Researcher: The target is a bacterial glutaredoxin: MAAPVVIYTSRTCPFCLRAESLLKGKGVAFERRPIWRFLPGGRTPLAERFGAEHTSVPQIVIGETHVGGCDELVALERSGRLDDLLTGG

The starting binder is an antibody Fv: VH: EVQLVESGAEVKKPGSSVKVSCKASGYTFSNYAMHWVRQAPGQGLEWMGGIFLRIDKAMYAQKFQGRVTITADESTSTAYMELSSLRSEDTAVYYCAREDLLEMIGMDVWGQGTTVTVSS VL: QSALTQPASVSGSLGQSVTISCTGTSSDVGDLVYVSWYQQHPGKAPNLMIYEDTRPSGVSNRFSGSKSGNTASLTISGLQAEDEADYYCSSPSRSEAHVFGGGTKLTVL

Modelled complex:
Amino acid sequence: MAAPVVIYTSRTCPFCLRAESLLKGKGVAFERRPIWRFLPGGRTPLAERFGAEHTSVPQIVIGETHVGGCDELVALERSGRLDDLLTGG
Amino acid sequence: EVQLVESGAEVKKPGSSVKVSCKASGYTFSNYAMHWVRQAPGQGLEWMGGIFLRIDKAMYAQKFQGRVTITADESTSTAYMELSSLRSEDTAVYYCAREDLLEMIGMDVWGQGTTVTVSS
Amino acid sequence: QSALTQPASVSGSLGQSVTISCTGTSSDVGDLVYVSWYQQHPGKAPNLMIYEDTRPSGVSNRFSGSKSGNTASLTISGLQAEDEADYYCSSPSRSEAHVFGGGTKLTVL
């Protein structure tokens, strides 16, 4: 069973496009949840779910694991651990 | 061998448009972003925009929004940059450069550059 | 003015070391994540020398990169005549995939 993948993302954010490109390249389906990062209160959904220290985009969740942002996703790929996480292992 | 080969030099009049092509070979075209970077004579490098091929999205520098269009044809592994409403300030060398999106290794391969001269 | 500030020029003697700085000057560039460094000889396309602290295959180990806060640094040790070139840093901003510094001309004495 493939783990569900969610990305909190903004259309004009370069790191978001890079993270989405990486996930798409792994061949996995993922759900985009838009964040209006330039509006007052636009980051509130991130603070409520992940805490005050995780209000930047993107934020990525794979299964029950909060991966973090683009840096953390790339680190998982480089270490070879991303595939394990995507398969629920 | 990985290569990016750009189209030939162009001489244009103010108010016209130019479309530069960038033919990629030696790698899987869709696994990379393709960026366009220009350099006016005696000046530094300036990012214009890029296309993220796997997700079919382009992003443009604010300075060029509305004048630049970046597209790609995956069947020919070719990216295109079209700049409209040309002015003399657009005289520059235009480079294409790829970016690895799996390992996030900056712009690791560049085209040879296309000189566009805008004069009346 | 560029959102990334580099010195206009630096110089060093053969065999010595030089460091070129790249400092974010606006909130748009944040903490300089995914910094990359490019070398450009006259009439040539730029060449990637460093991304973050990693050298691409084929780049001399005389080149190294580091970062502290909003300043990234390129260090070139054992200067050789061929190192004389322009050097650019690049980092994404909040809304643009790449922002280049203004460039630094390195002169080898």

Where do they meet?

Modeller: On a largely helical face of the target, with hydrophobic Pro14, Phe15, Leu17 and Val74 among charged Arg18, Lys24, Asp71 and Arg78. Binder residues are marked heavy or light, and unmarked ones are the target's. Numbering is sequential along each chain. All structures and binding outcomes here are computed, not measured.

Researcher: Take light E96D with light A97R, in CDR-L3. The glutamate grazes Pro14, and the alanine's backbone hydrogen-bonds to Arg18. Is predicted binding up, down or flat?

Modeller: Down. The variant cannot be placed reliably on the target. A new arginine may repel Arg18, but the two swaps cannot be judged separately.

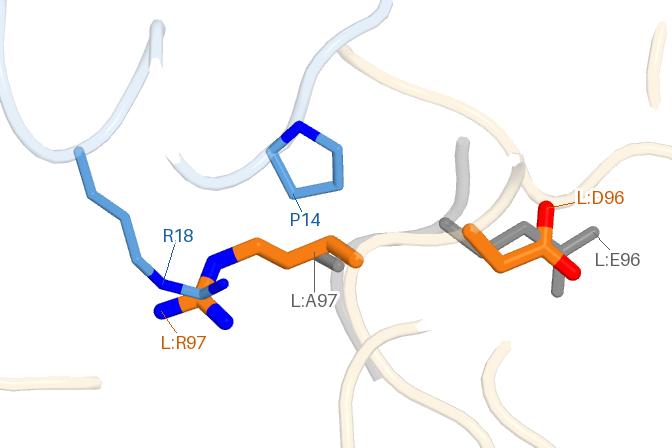
Light E96D and A97R laid onto the earlier pose near Pro14 and Arg18, with old side chains gray, new ones orange and target residues blue. In every panel, a dashed line is a polar contact in that particular model; the discussion ignores those that don't recur across predictions.

Researcher: Verdict on light A97I alone, at that same backbone contact with Arg18?

Modeller: Predicted to be detrimental, again without a dependable pose. A branched side chain may not fit where the backbone approaches Arg18. The start remains the running best.

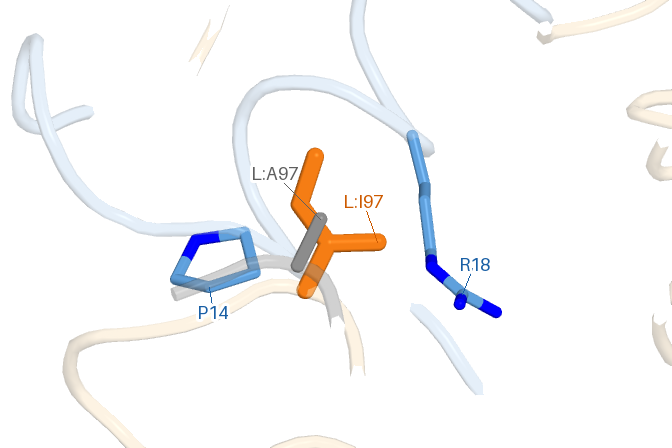
Light A97I with target Pro14 and Arg18.

Researcher: In CDR-L1, light Tyr34 lies against Phe15, Cys70 and Asp71, hydrogen-bonding to the aspartate's side chain and backbone. I need a binder at least as good as the running best. Does light Y34F clear that bar?

Modeller: Yes, it is predicted to surpass it, and becomes the running best. Phenylalanine gives up the hydrogen bonds, keeps those neighbours and adds Val74. A buried hydroxyl must repay the cost of shedding water, and perhaps this one does not.

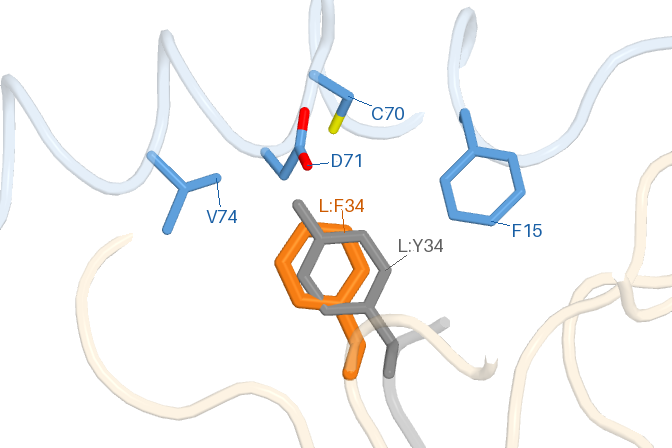
Light Y34F with target Phe15, Cys70, Asp71 and Val74.

Researcher: Light Ser95, in CDR-L3, only brushes Thr12 and Pro14. Does light S95G impair binding?

Modeller: Yes, modelled binding is impaired, so serine stays. Glycine brushes the same residues, leaving the loss unexplained by contacts. It may make the loop too flexible.

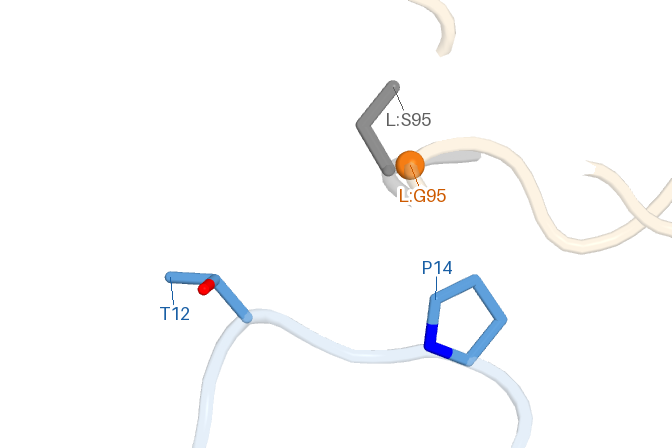
Light S95G with target Thr12 and Pro14.

Researcher: Heavy Met59, in CDR-H2, covers Thr12, Cys13, Pro14 and Leu17, while heavy Glu99, in CDR-H3, forms a salt bridge with Arg18. Up, down or flat for heavy M59Y with heavy E99I?

Modeller: Far down in the prediction, with no trustworthy pose. Isoleucine cannot balance the charge of Arg18, and tyrosine may crowd the patch around Pro14. Either or both could be responsible.

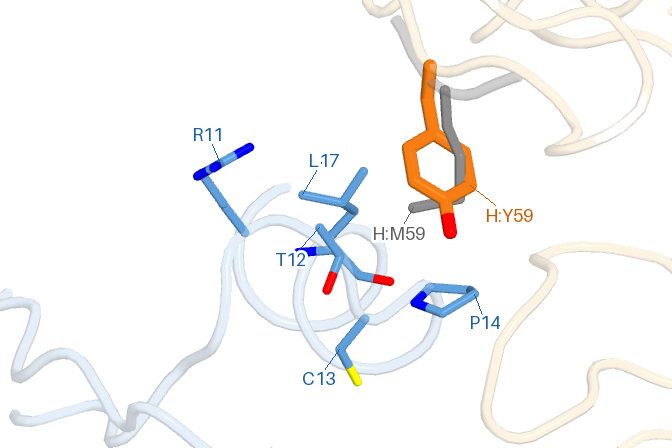
Heavy M59Y laid onto the earlier pose near target Thr12, Cys13, Pro14 and Leu17.

Researcher: Heavy Arg54, in CDR-H2, touches Ser21, Lys24 and Gly25 in the running best, and hydrogen-bonds to the Ser21 backbone. Verdict on heavy R54W?

Modeller: Strongly detrimental, as computed. The pose is too uncertain to read contacts from. A broad, rigid indole probably cannot settle against this helix as a flexible arginine can.

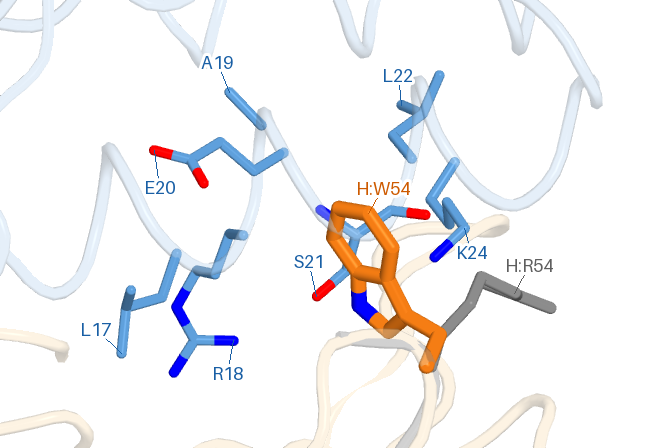
Heavy R54W laid onto the earlier pose near target Glu20, Ser21 and Lys24.

Researcher: Heavy Lys57, in the same loop, sits close to Arg32. Does heavy K57T at least match the running best?

Modeller: Yes, and its predicted binding is far better, so it is carried forward alongside light Y34F. Threonine rests on Leu17, and heavy Met104 now reaches Leu22. The likely benefit is relief from repulsion between the lysine and Arg32, both positively charged.

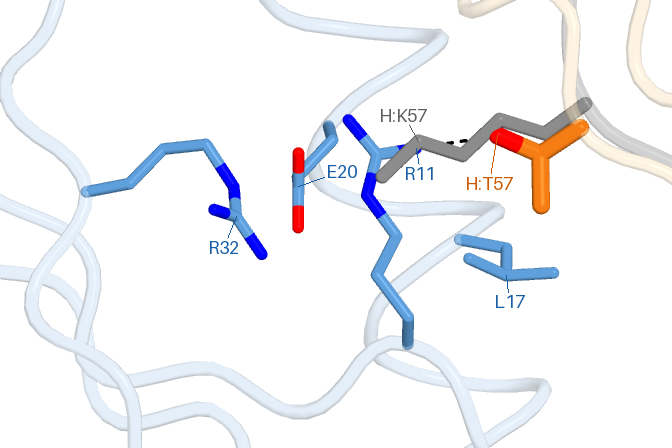
Heavy K57T with target Arg11, Leu17, Glu20 and Arg32.

Researcher: Light Asp31, in CDR-L1, has no lasting contact with the target. Does light D31R impair binding?

Modeller: No, predicted binding is left about intact. The arginine forms a salt bridge with Asp71, and heavy Arg54 picks up a hydrogen bond to the Ser21 backbone. Salt bridges at a rim compete with water, which may be why this one adds little. The swap is not kept.

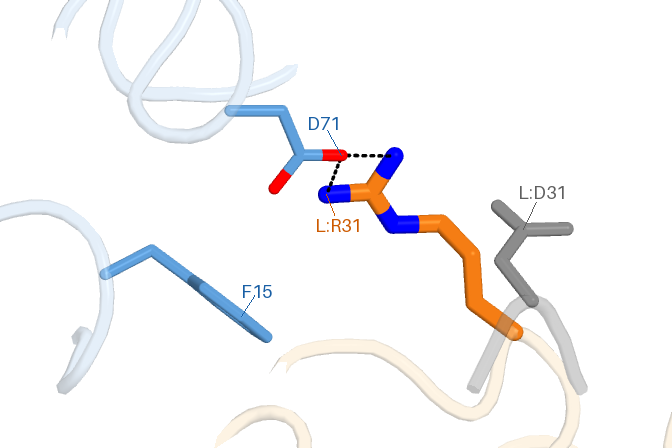
Light D31R with target Phe15 and Asp71.

Researcher: In the running best, heavy Arg54 leans on Lys24, and heavy Met59 still spans Thr12 to Pro14 and Leu17. Up, down or flat for heavy R54P with heavy M59L?

Modeller: Up, by prediction, and both join the running best. Proline meets Ser21 and Lys24, while leucine keeps Thr12, Pro14 and Leu17. Heavy Ile55 also gains Lys24, and heavy Leu102 gains Lys26. Proline may steady the loop while removing a positive charge near Lys24, and leucine offers a less floppy hydrophobic surface, but neither can take the credit alone.

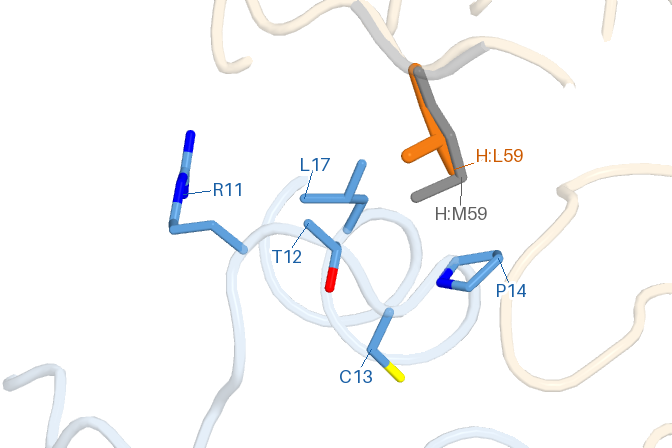
Heavy M59L with target Thr12, Cys13, Pro14 and Leu17.

Researcher: Heavy Leu101, in CDR-H3, contacts Ser21, and light Tyr51, in the framework, skims Arg78. Verdict on heavy L101I with light Y51K?

Modeller: Detrimental in the model, so neither is kept. Isoleucine touches Arg18 and Ser21, while lysine finds no consistent partner. Light Glu52 gains a salt bridge with Arg78, and heavy Leu102 trades Lys26 for Leu22. However, heavy Glu103 loses its packing against Arg78, and light Phe34 loses Val74. The losses may outweigh the gains, though which swap causes them is unclear.

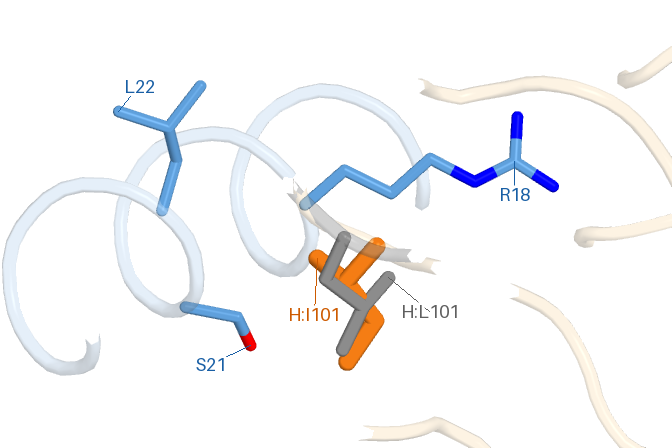
Heavy L101I with target Arg18, Ser21 and Leu22.

Researcher: Heavy Thr57 now hydrogen-bonds to Arg11 as well as touching Leu17. Is heavy T57V at least as good as the running best?

Modeller: Yes, it roughly matches it in predicted binding, without replacing it. Valine has a similar shape and lies against Arg11 and Leu17, which suggests the hydrogen bond is dispensable.

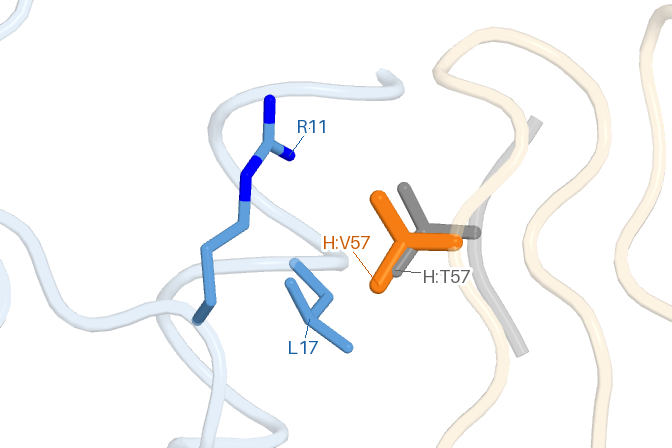
Heavy T57V with target Arg11 and Leu17.

Researcher: Light His98, in CDR-L3, hydrogen-bonds to Arg18. Does light H98Y impair binding?

Modeller: No, computed binding is about the same. Tyrosine only grazes Arg18, and packing is lost between heavy Phe52 and Arg18 and between heavy Glu103 and Arg78. Perhaps the other partners of Arg18 suffice. The running best keeps histidine.

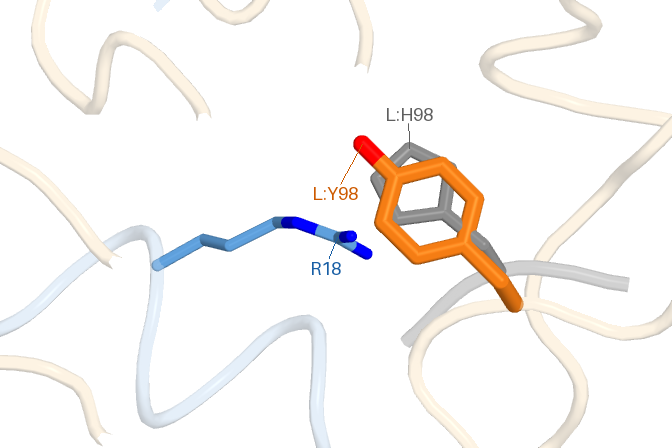
Light H98Y with target Arg18.

Researcher: Heavy Phe52, in CDR-H2, presses against Leu17 and Arg18. Up, down or flat for heavy F52Y?

Modeller: Sharply down, the prediction says. Tyrosine keeps Leu17 but loses Arg18, and the CDR-H3 contacts shift. Arg18 leaves heavy Met104 for heavy Ile105 and the backbone of heavy Asp100, while heavy Leu102 exchanges Lys26 and Glu77 for Leu22. The added hydroxyl probably lacks room and disturbs the fit around Arg18.

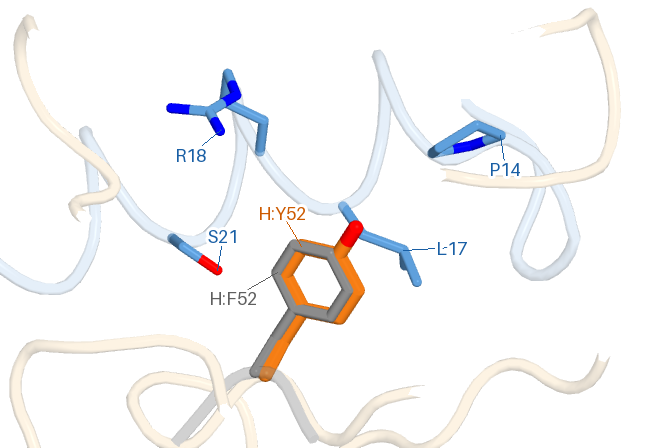
Heavy F52Y with target Pro14, Leu17, Arg18 and Ser21.

Researcher: Heavy Leu59 sits on Thr12, Pro14 and Leu17. Verdict on heavy L59Y?

Modeller: Predicted to be detrimental. Tyrosine keeps those contacts and adds a hydrogen bond to the Thr12 backbone, so the contacts do not explain the drop. The larger, more polar ring may suit this patch less well.

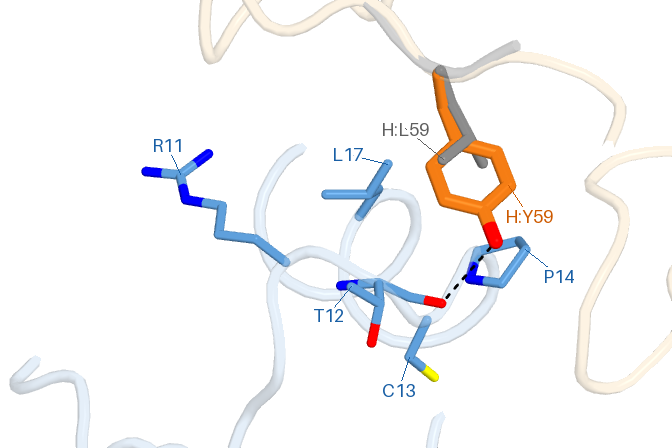
Heavy L59Y with target Thr12, Pro14 and Leu17.

Researcher: Light Pro92, in CDR-L3, nestles against Phe15 and Arg18. Does light P92Y clear the bar set by the running best?

Modeller: No, it is expected to fall far short. Tyrosine keeps both neighbours and hydrogen-bonds to Arg18. But heavy Leu102 moves from Lys26 and Glu77 to Gly25, and heavy Glu103 loses its packing against Arg78. The ring may act as a wedge, gaining a local bond at the expense of the wider fit.

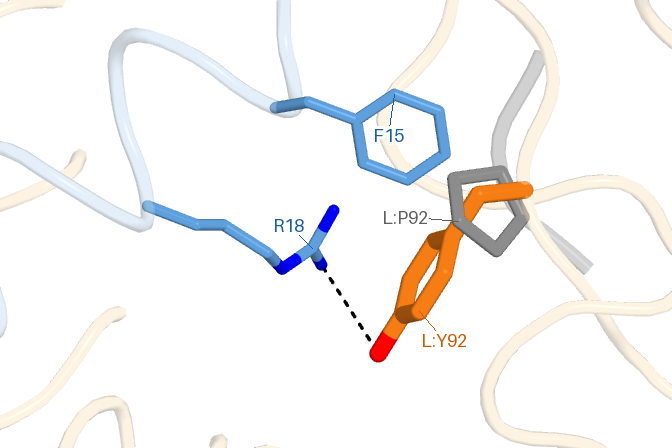
Light P92Y with target Phe15 and Arg18.

Researcher: Heavy Met104, in CDR-H3, lies among Arg18, Leu22 and Val74. Does heavy M104D impair binding?

Modeller: Yes, predicted binding is severely impaired, and no reliable pose emerges. Although Arg18 is close, a short, charged aspartate probably cannot replace methionine against the hydrophobic Leu22 and Val74.

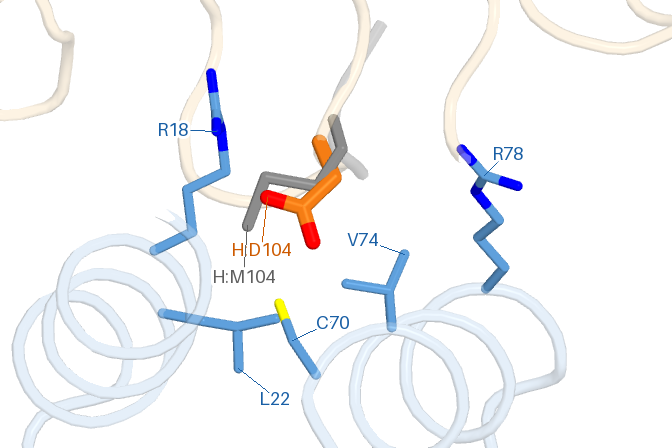
Heavy M104D laid onto the earlier pose near target Arg18, Leu22 and Val74.

Researcher: Return to heavy Thr57, with its bond to Arg11 and contact with Leu17. Does heavy T57E hold up against the running best?

Modeller: Yes, it about matches it in the model, and threonine stays. Glutamate touches Leu17 without the Arg11 bond. Since threonine, valine and glutamate fare alike, the earlier gain here probably comes from removing lysine.

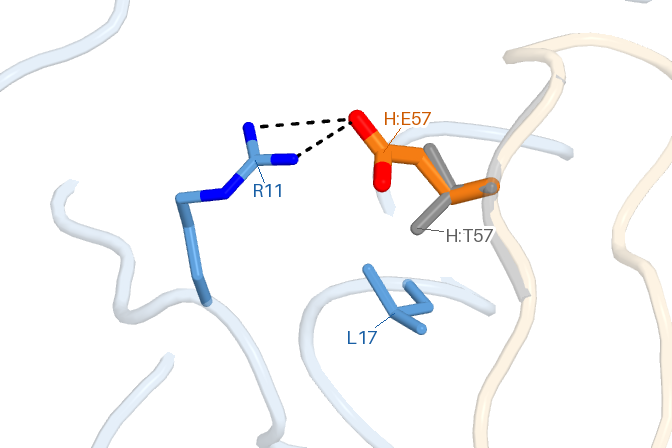
Heavy T57E with target Arg11 and Leu17.

Researcher: Which design is best overall?

Modeller: The one carrying light Y34F and heavy R54P, K57T and M59L. Its interface is modelled with confidence, and it is predicted to bind far better than the start.

Its sequence is: VH: EVQLVESGAEVKKPGSSVKVSCKASGYTFSNYAMHWVRQAPGQGLEWMGGIFLPIDTALYAQKFQGRVTITADESTSTAYMELSSLRSEDTAVYYCAREDLLEMIGMDVWGQGTTVTVSS VL: QSALTQPASVSGSLGQSVTISCTGTSSDVGDLVFVSWYQQHPGKAPNLMIYEDTRPSGVSNRFSGSKSGNTASLTISGLQAEDEADYYCSSPSRSEAHVFGGGTKLTVL

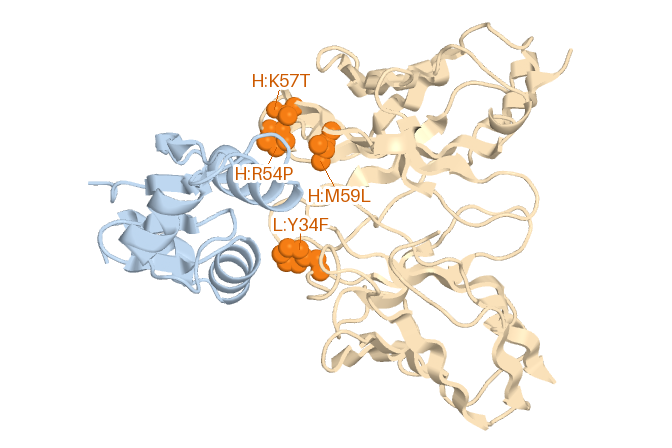
The whole final complex, with the target pale blue, the binder pale orange and side chains that differ from the start as orange spheres.

Researcher: What does this target want from a binder?

Modeller: The predictions favor closely fitted hydrophobic side chains around a polar centre at Arg18. That arginine pairs with heavy Glu99 and the backbone of a small light Ala97. Heavy Phe52 and Leu59 cover the Leu17 side, light Phe34 and Pro92 cover Phe15, and heavy Met104 reaches Leu22 and Val74. In CDR-H2 they favor dropping the positive charge at heavy 57, where several replacements serve, and proline at heavy 54 together with leucine at heavy 59.

They disfavor tyrosine at heavy 52, heavy 59 and light 92, tryptophan at heavy 54, bulk at light 97, glycine at light 95 and aspartate at heavy 104. An added hydrogen bond or salt bridge is not enough to improve predicted binding in these variants, where fit and the absence of repulsion appear to matter more.